# Side-chain replacements in a minibinder against esterase FUS5

The target is esterase FUS5.

Target sequence: MKKSKVLCLHGGTSSAAHFKEQLQIWPSNVLEEMDLVFLDGPFLIDNIKVPTFRWYDTQDATKLDSTFNQSIAYIEETMAKLGPFDGVLGFSQGACIAAALPGMQAQH

Starting binder sequence: MKIILKIGSFKGLIKGEKRRVIKGLRDTLEDYDLSEEEKKQINEMIEDIENSPDSDSSSFQGIVLFLFKK

Modelled complex:
Amino acid sequence: MKKSKVLCLHGGTSSAAHFKEQLQIWPSNVLEEMDLVFLDGPFLIDNIKVPTFRWYDTQDATKLDSTFNQSIAYIEETMAKLGPFDGVLGFSQGACIAAALPGMQAQH
Amino acid sequence: MKIILKIGSFKGLIKGEKRRVIKGLRDTLEDYDLSEEEKKQINEMIEDIENSPDSDSSSFQGIVLFLFKK
């Protein structure tokens, strides 16, 4: 059986590398059922020790929609280039993005 | 499309997050041919979000997994 290919979206002020580490505490039998692809958000926050990213601005309410839309576009482009994907797994900000994605992939 | 895993309720969302998540879930209800169980799950998520107060800061720490049907 082919494994489900799942795009993984980290939380705010985090990274693909960090989310991959977080998921290592999951049971191996769950992880073995999926091919996980980890993506860094498009907005770099801090790169002093390690890079951290966000998906949208939560501090400036006037920028939330535009940064959210930029992340949706970035994720859709990524899924087209690396896909097909069978699903999306999101944490915190990444979960909010994931919830918005199913509507953005409609036939319209 | 299925929602297989949700850990935690949608709490700690700022106003803009709630608006975007609710819109996405409603678009999913309108745009896909979903089973009655899938519709119920999505409607429960929307109700959970609508019943939670707006947070002053983004503090949501839940996990969501969406699986698309082929």

All structures and outcomes here are computed predictions, not laboratory measurements.

## The second strand and the helix

The first design is V64->I/F66->Y/K70->E. Binder V64 and F66 pair with the target backbone at G90 and V88 and touch its A95–P102 stretch, while binder K70 forms a salt bridge with target D86. For these replacements, predicted binding is steady, and the starting binder remains the parent. The pairing persists but the salt bridge disappears, suggesting that it is dispensable or that its loss is offset.

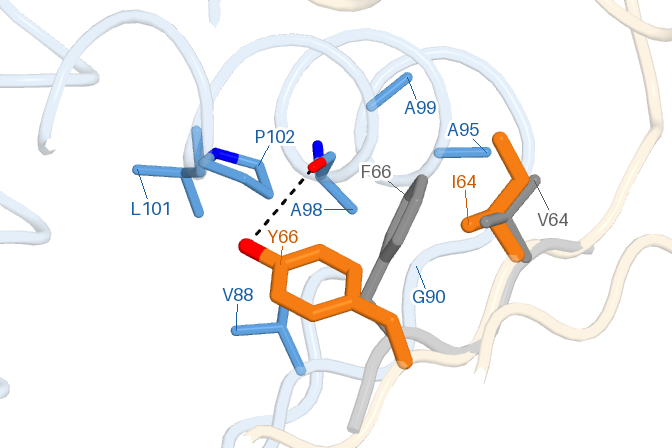
F66->Y and V64->I near target V88, G90 and A99, with old side chains gray, new ones orange and target residues blue. Each close-up shows one of several predicted models, with close polar atoms joined by dashes; some don't hold up in repeat predictions, and the text doesn't count them.

In F10->W/R20->L/F68->W, binder F10 starts without lasting contact, R20 makes polar bonds to target D65 and N69, and binder F68 lies against target M79 and D86–V88. The computed result is tighter binding, and this design becomes the parent. Binder L20 rests on target L64, D65 and F68, W68 adds a hydrogen bond to the backbone of target F85, and W10 grazes target A99. Added hydrophobic contact may explain the gain, though no replacement is isolated.

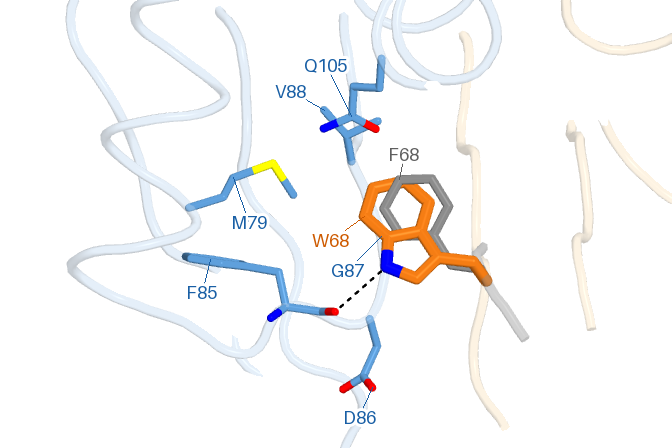
F68->W beside target M79, F85 and V88.

I63->L alters a binder strand residue touching target W26. With it, the binder is predicted to grip about as well as the parent. The leucine also reaches target L89 and F91, but the site seems to accept either isomer.

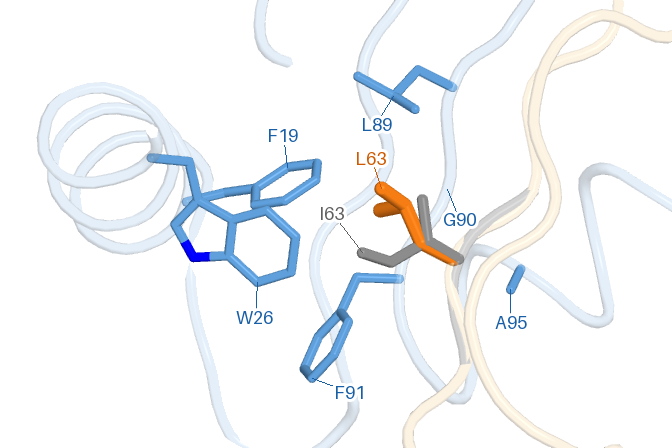
I63->L among target W26, L89 and F91.

I14->Y/L25->E/Y32->D changes binder residues touching target T58, A99 and P102/A106, respectively; Y32 also hydrogen-bonds to the backbone of P102. In their presence, modelled binding appears diminished. Binder Y14 shifts to target L64, E25 only skims the alanines there, and D32 loses contact. Carboxylates probably suit this nonpolar surface poorly.

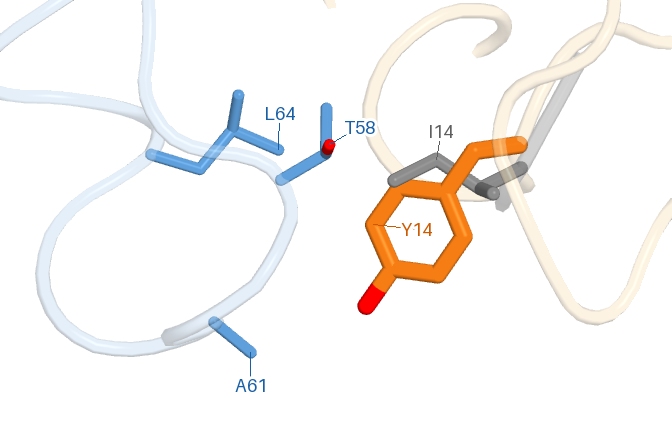
I14->Y near target T58 and L64.

In K2->I/F66->A/L67->R, binder K2 starts with no stable contact, F66 pairs with target V88 and touches P102, and L67 touches target M34. Against the parent, this variant ranks higher for predicted binding and is carried forward. Binder I2 meets target P102, R67 hydrogen-bonds to target S4, and A66 keeps both contacts of the phenylalanine. The ring thus seems unnecessary, although credit cannot be divided.

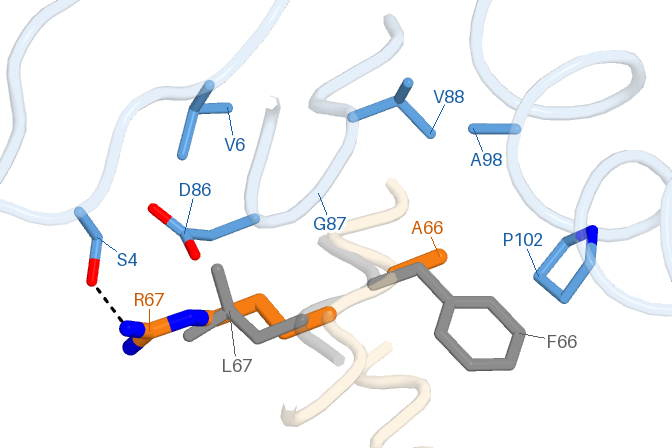
F66->A and L67->R near target S4, V88 and P102.

G62->K/I63->V/W68->Y involves binder G62, paired with the backbone of target S92; I63, against target W26; and W68, against target M79, D86, G87 and P102. For this combination, predicted binding is lower. Backbone pairing survives, but binder Y68 lacks the contacts with target M79 and F85. That loss could matter, as could replacing a flexible loop glycine.

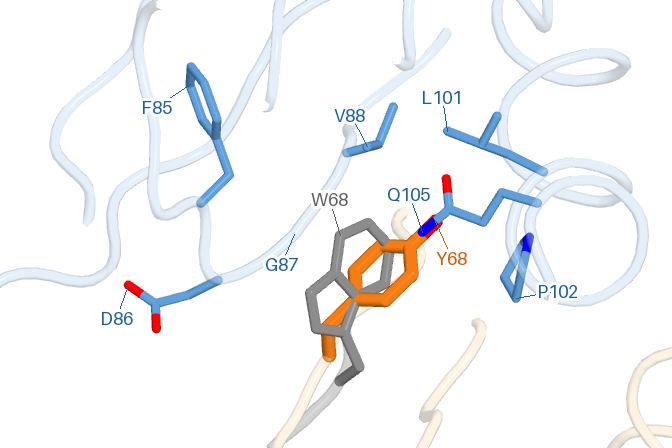
W68->Y near target F85, D86 and P102.

## The helix face and the end of the strand

D27->N removes the charge from a binder helix residue resting on target G103. The calculation gives unaltered binding. The asparagine adds a hydrogen bond to the backbone of G103, apparently without net benefit.

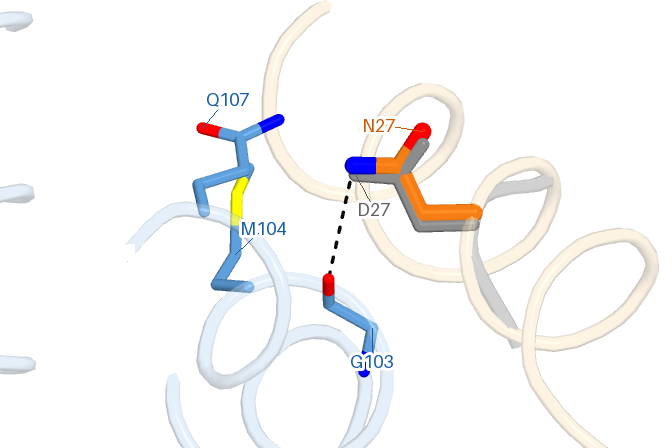
D27->N beside target G103, M104 and Q107.

L20->F/Y32->E/F60->Y changes binder L20, against target L64, D65 and F68; Y32, against target P102 and A106; and F60, against target S92, A95 and C96. With these, the binder is expected to grip worse. Binder F20 and Y60 keep the old contacts, whereas E32 keeps none. Losing the tyrosine is a plausible cause, shared with the earlier Y32->D design.

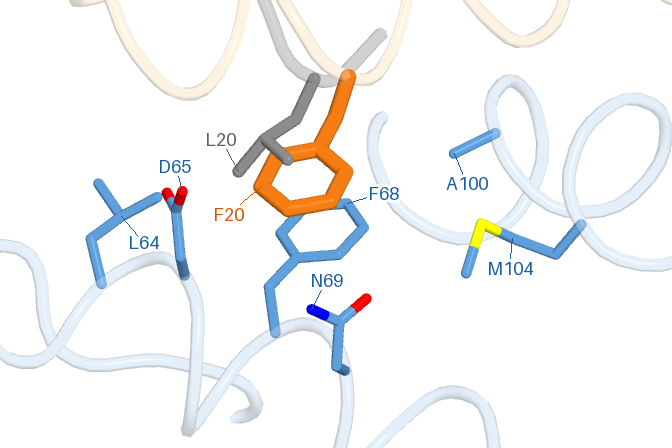
L20->F near target L64, D65 and F68.

W68->Y now appears alone, replacing the binder tryptophan that reaches target M79 and F85. In its presence, predicted binding appears unaffected. The tyrosine gives up those contacts but touches target V88 and hydrogen-bonds to Q105. The earlier decline therefore probably involves G62->K or I63->V.

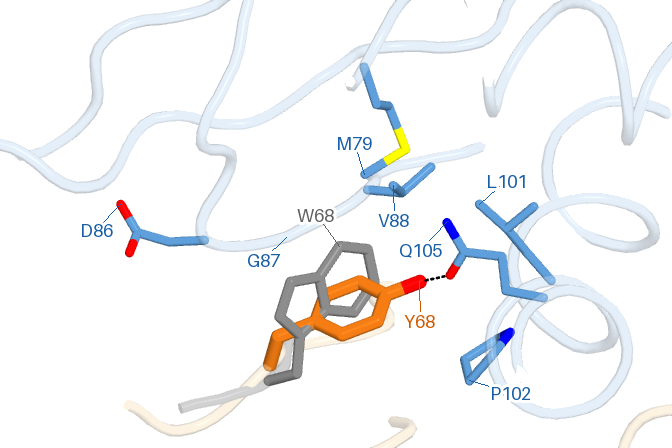
W68->Y near target V88, P102 and Q105.

V21->Y enlarges a binder helix residue touching target C96. Compared with the parent, the variant ranks far lower for predicted binding. The tyrosine reaches target A95 and A99 and bonds to the backbone of C96, but binder L20, K23 and F60 lose contacts. The ring probably crowds a tight space and displaces its neighbors.

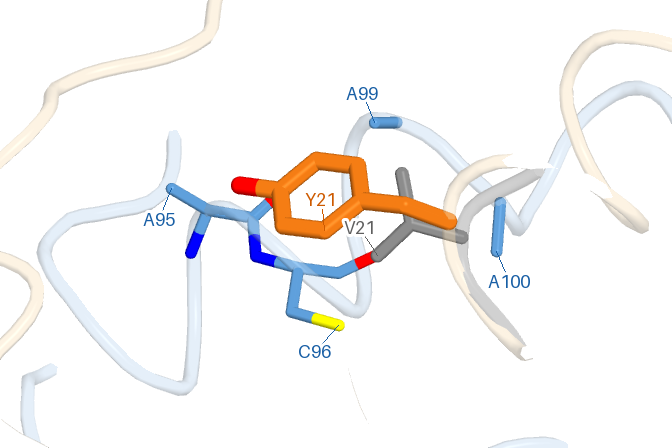
V21->Y against target A95, C96 and A99.

E17->K reverses the charge of a binder helix residue that hydrogen-bonds to target Y56. For this replacement, computed binding is much lower. The lysine touches target Y56 and L64 without the hydrogen bond, likely because it cannot accept one from the tyrosine hydroxyl.

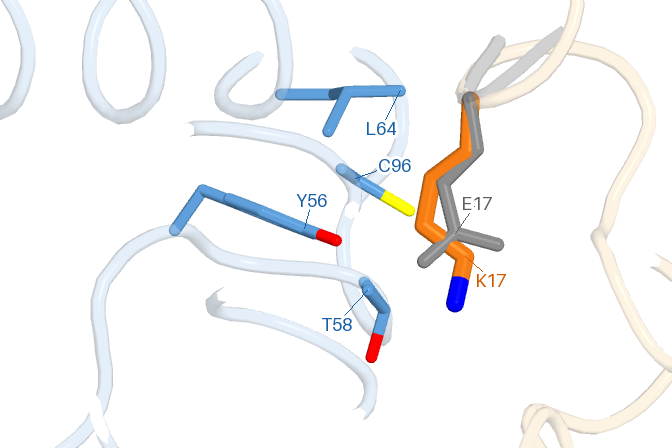
E17->K near target Y56 and L64.

In V21->W/T28->Q/A66->Q, binder V21 starts against target C96, T28 bonds to the backbone of target G103, and A66 lies by target V88 and P102. The computation gives far weaker binding. Binder W21 spreads over target A95, C96 and A99, Q28 loses the hydrogen bond, and Q66 retains only backbone pairing. Crowding at binder position 21 would fit the V21->Y result, though the other replacements may contribute.

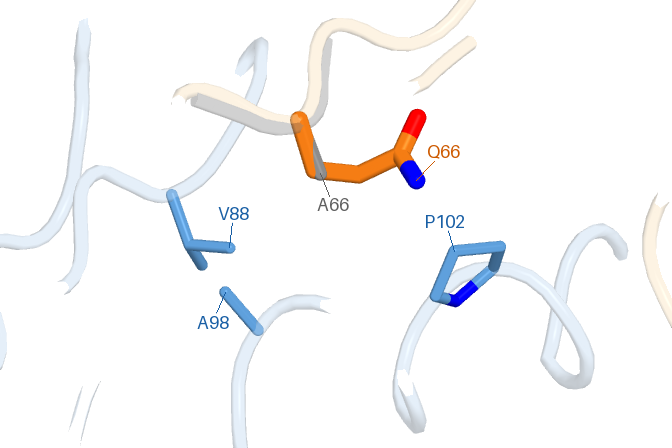
A66->Q near target V88, A98 and P102.

I14->L/L25->F/A66->H changes binder I14, on target T58; L25, grazing target A99; and A66, by target V88 and P102. With these, the modelled binder grips worse. The new residues keep the same partners, while binder I2 and K23 lose target P102 and M104. Added bulk may shift the helix, but the contacts offer no clear explanation.

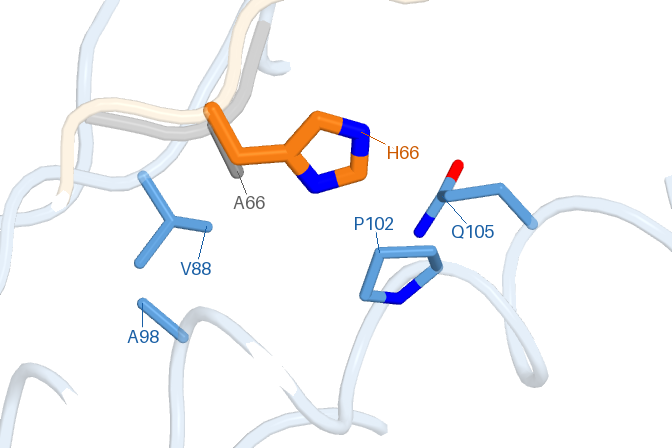
A66->H near target V88, A98 and P102.

## The strands and the flanking helix contacts

I2->N/V64->N/K70->R involves binder I2, on target P102; V64, on target A95, A98 and A99; and K70, beside target D86. In their presence, predicted binding appears reduced. Binder N2 loses contact and N64 loses target A98, while R70 forms a salt bridge with target D86 but nears the like-charged target K2. Polar amides on nonpolar surfaces, or this repulsion, could be responsible.

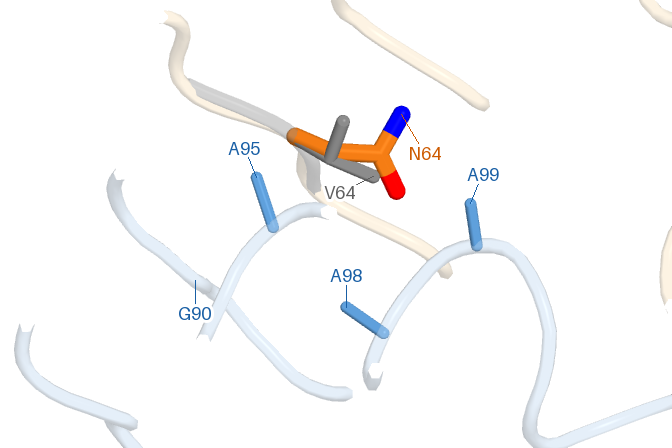
V64->N near target A95, A98 and A99.

L65->M/R67->Q/W68->T alters binder L65, on target L89; R67, bonded to target S4; and W68, spanning target M79 to P102. Against the parent, the variant ranks about equally for predicted binding. Binder M65 adds target V6, Q67 loses the hydrogen bond, and T68 keeps only backbone pairing with target D86. The strand's end seems tolerant, unless the methionine compensates.

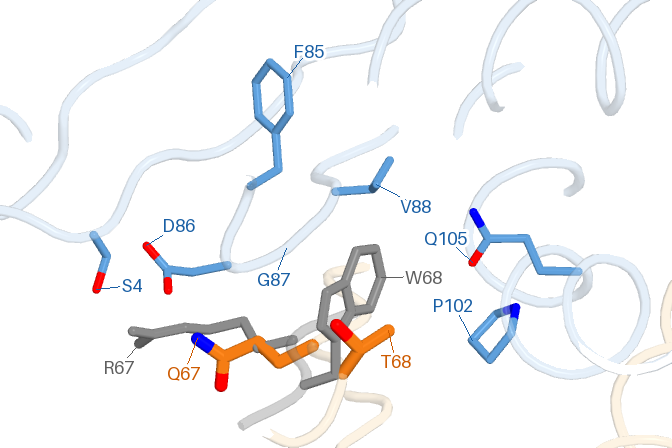
W68->T and R67->Q near target S4, D86 and G87.

D27->G removes the binder side chain resting on target G103. For this replacement, expected binding is steady. The glycine only brushes G103, so, as with asparagine, the carboxylate appears unnecessary.

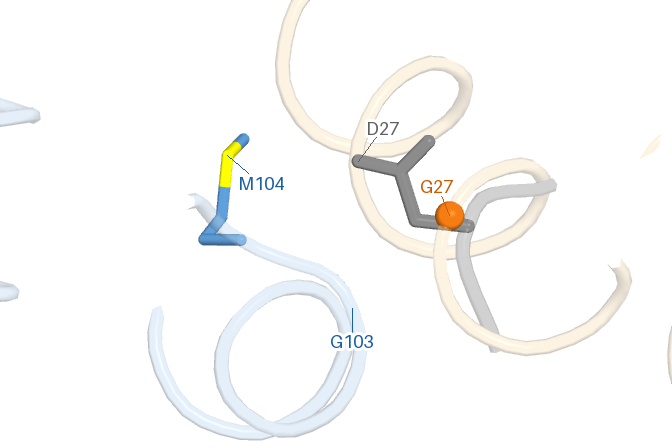
D27->G beside target G103 and M104.

In G16->D/E17->K/L20->M, binder G16 initially grazes target L64, E17 bonds to target Y56, and L20 covers target L64, D65 and F68. The computed outcome is much weaker binding. Binder D16 meets target L64, M20 leaves it, and K17 again lacks the hydrogen bond. Given its effect alone, E17->K could account for the decline.

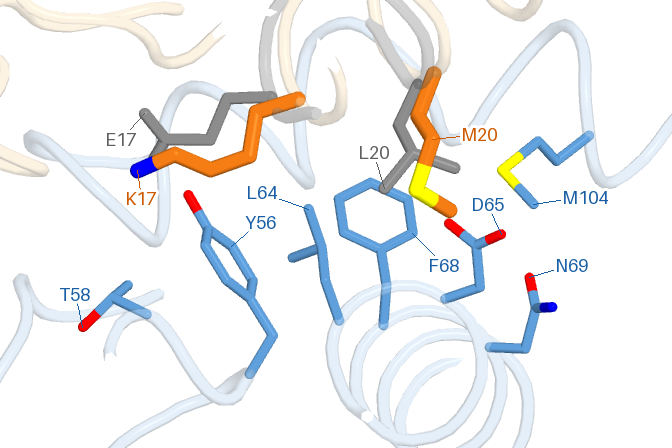
L20->M and E17->K near target Y56, L64 and F68.

I4->V/E17->D/D27->E changes binder I4, faintly touching target A99; E17, bonded to target Y56; and D27, on target G103. With these, the binder is predicted to grip worse. Binder V4 loses contact, while D17 and E27 keep their partners. The shorter acid at position 17 may pull the helix out of place, but the cause remains unresolved.

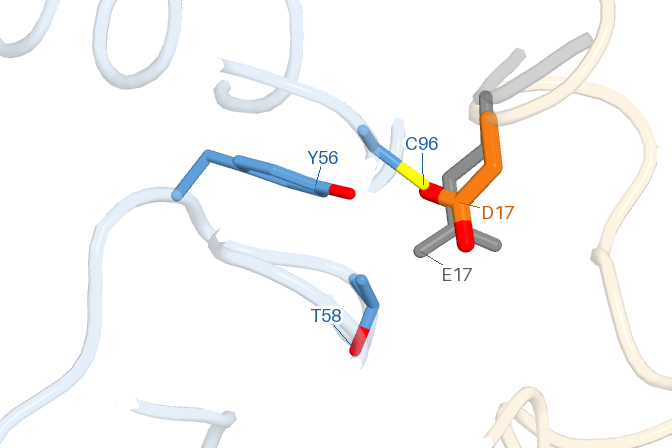
E17->D near target Y56, T58 and C96.

L65->I swaps isomers at a binder strand position touching target L89. In its presence, modelled binding appears enhanced, and the replacement is kept. The isoleucine still meets L89, and binder W68 gains a hydrogen bond to target Q105. Beta-branched residues favor strands, so better strand geometry is a plausible reason.

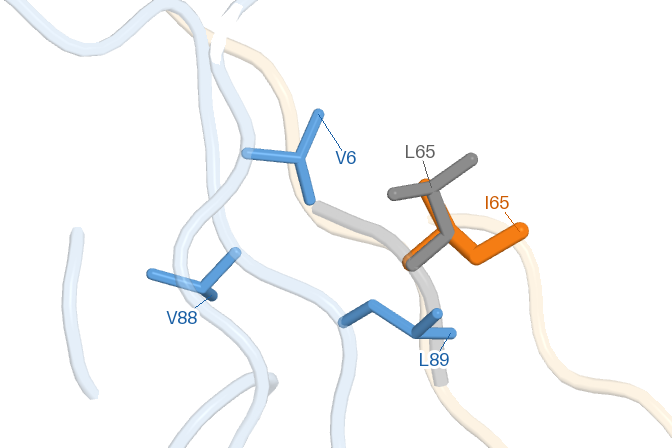
L65->I beside target V6, V88 and L89.

## The assembled interface

The best design carries K2->I/F10->W/R20->L/L65->I/F66->A/L67->R/F68->W. Its predicted binding is far better than that of the starting binder, and its modelled interface is confident.

Final sequence: MIIILKIGSWKGLIKGEKRLVIKGLRDTLEDYDLSEEEKKQINEMIEDIENSPDSDSSSFQGIVIARWKK

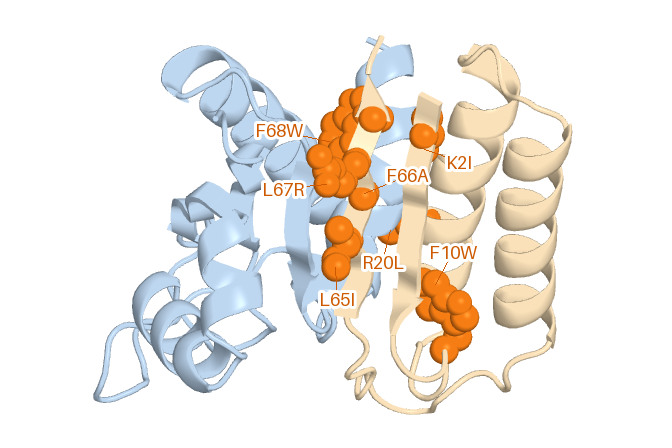
The final complex, with the target pale blue, the binder pale orange and side chains that differ from the start as orange spheres.

The predictions favor a binder whose second strand and preceding loop pair with the target backbone at V88, G90 and S92. Along that strand, they favor isoleucine at binder position 65 against target L89 and an aliphatic residue at 64 against the target's alanines. Alanine suffices at binder position 66, and positions 63, 67 and 68 accept some variation.

On the binder helix, the clearest preferences are glutamate at 17, bonded to target Y56, and a compact residue such as valine at 21, against target C96. Support for leucine at binder position 20 and tyrosine at 32 comes only from combined replacements, while position 27 tolerates asparagine or glycine. The predictions argue against lysine at 17, aromatic bulk at 21 and, less firmly, acids at 25 or 32 and asparagine at 2 or 64. Extra contacts do not reliably improve predicted binding, particularly when they come at the expense of neighboring ones.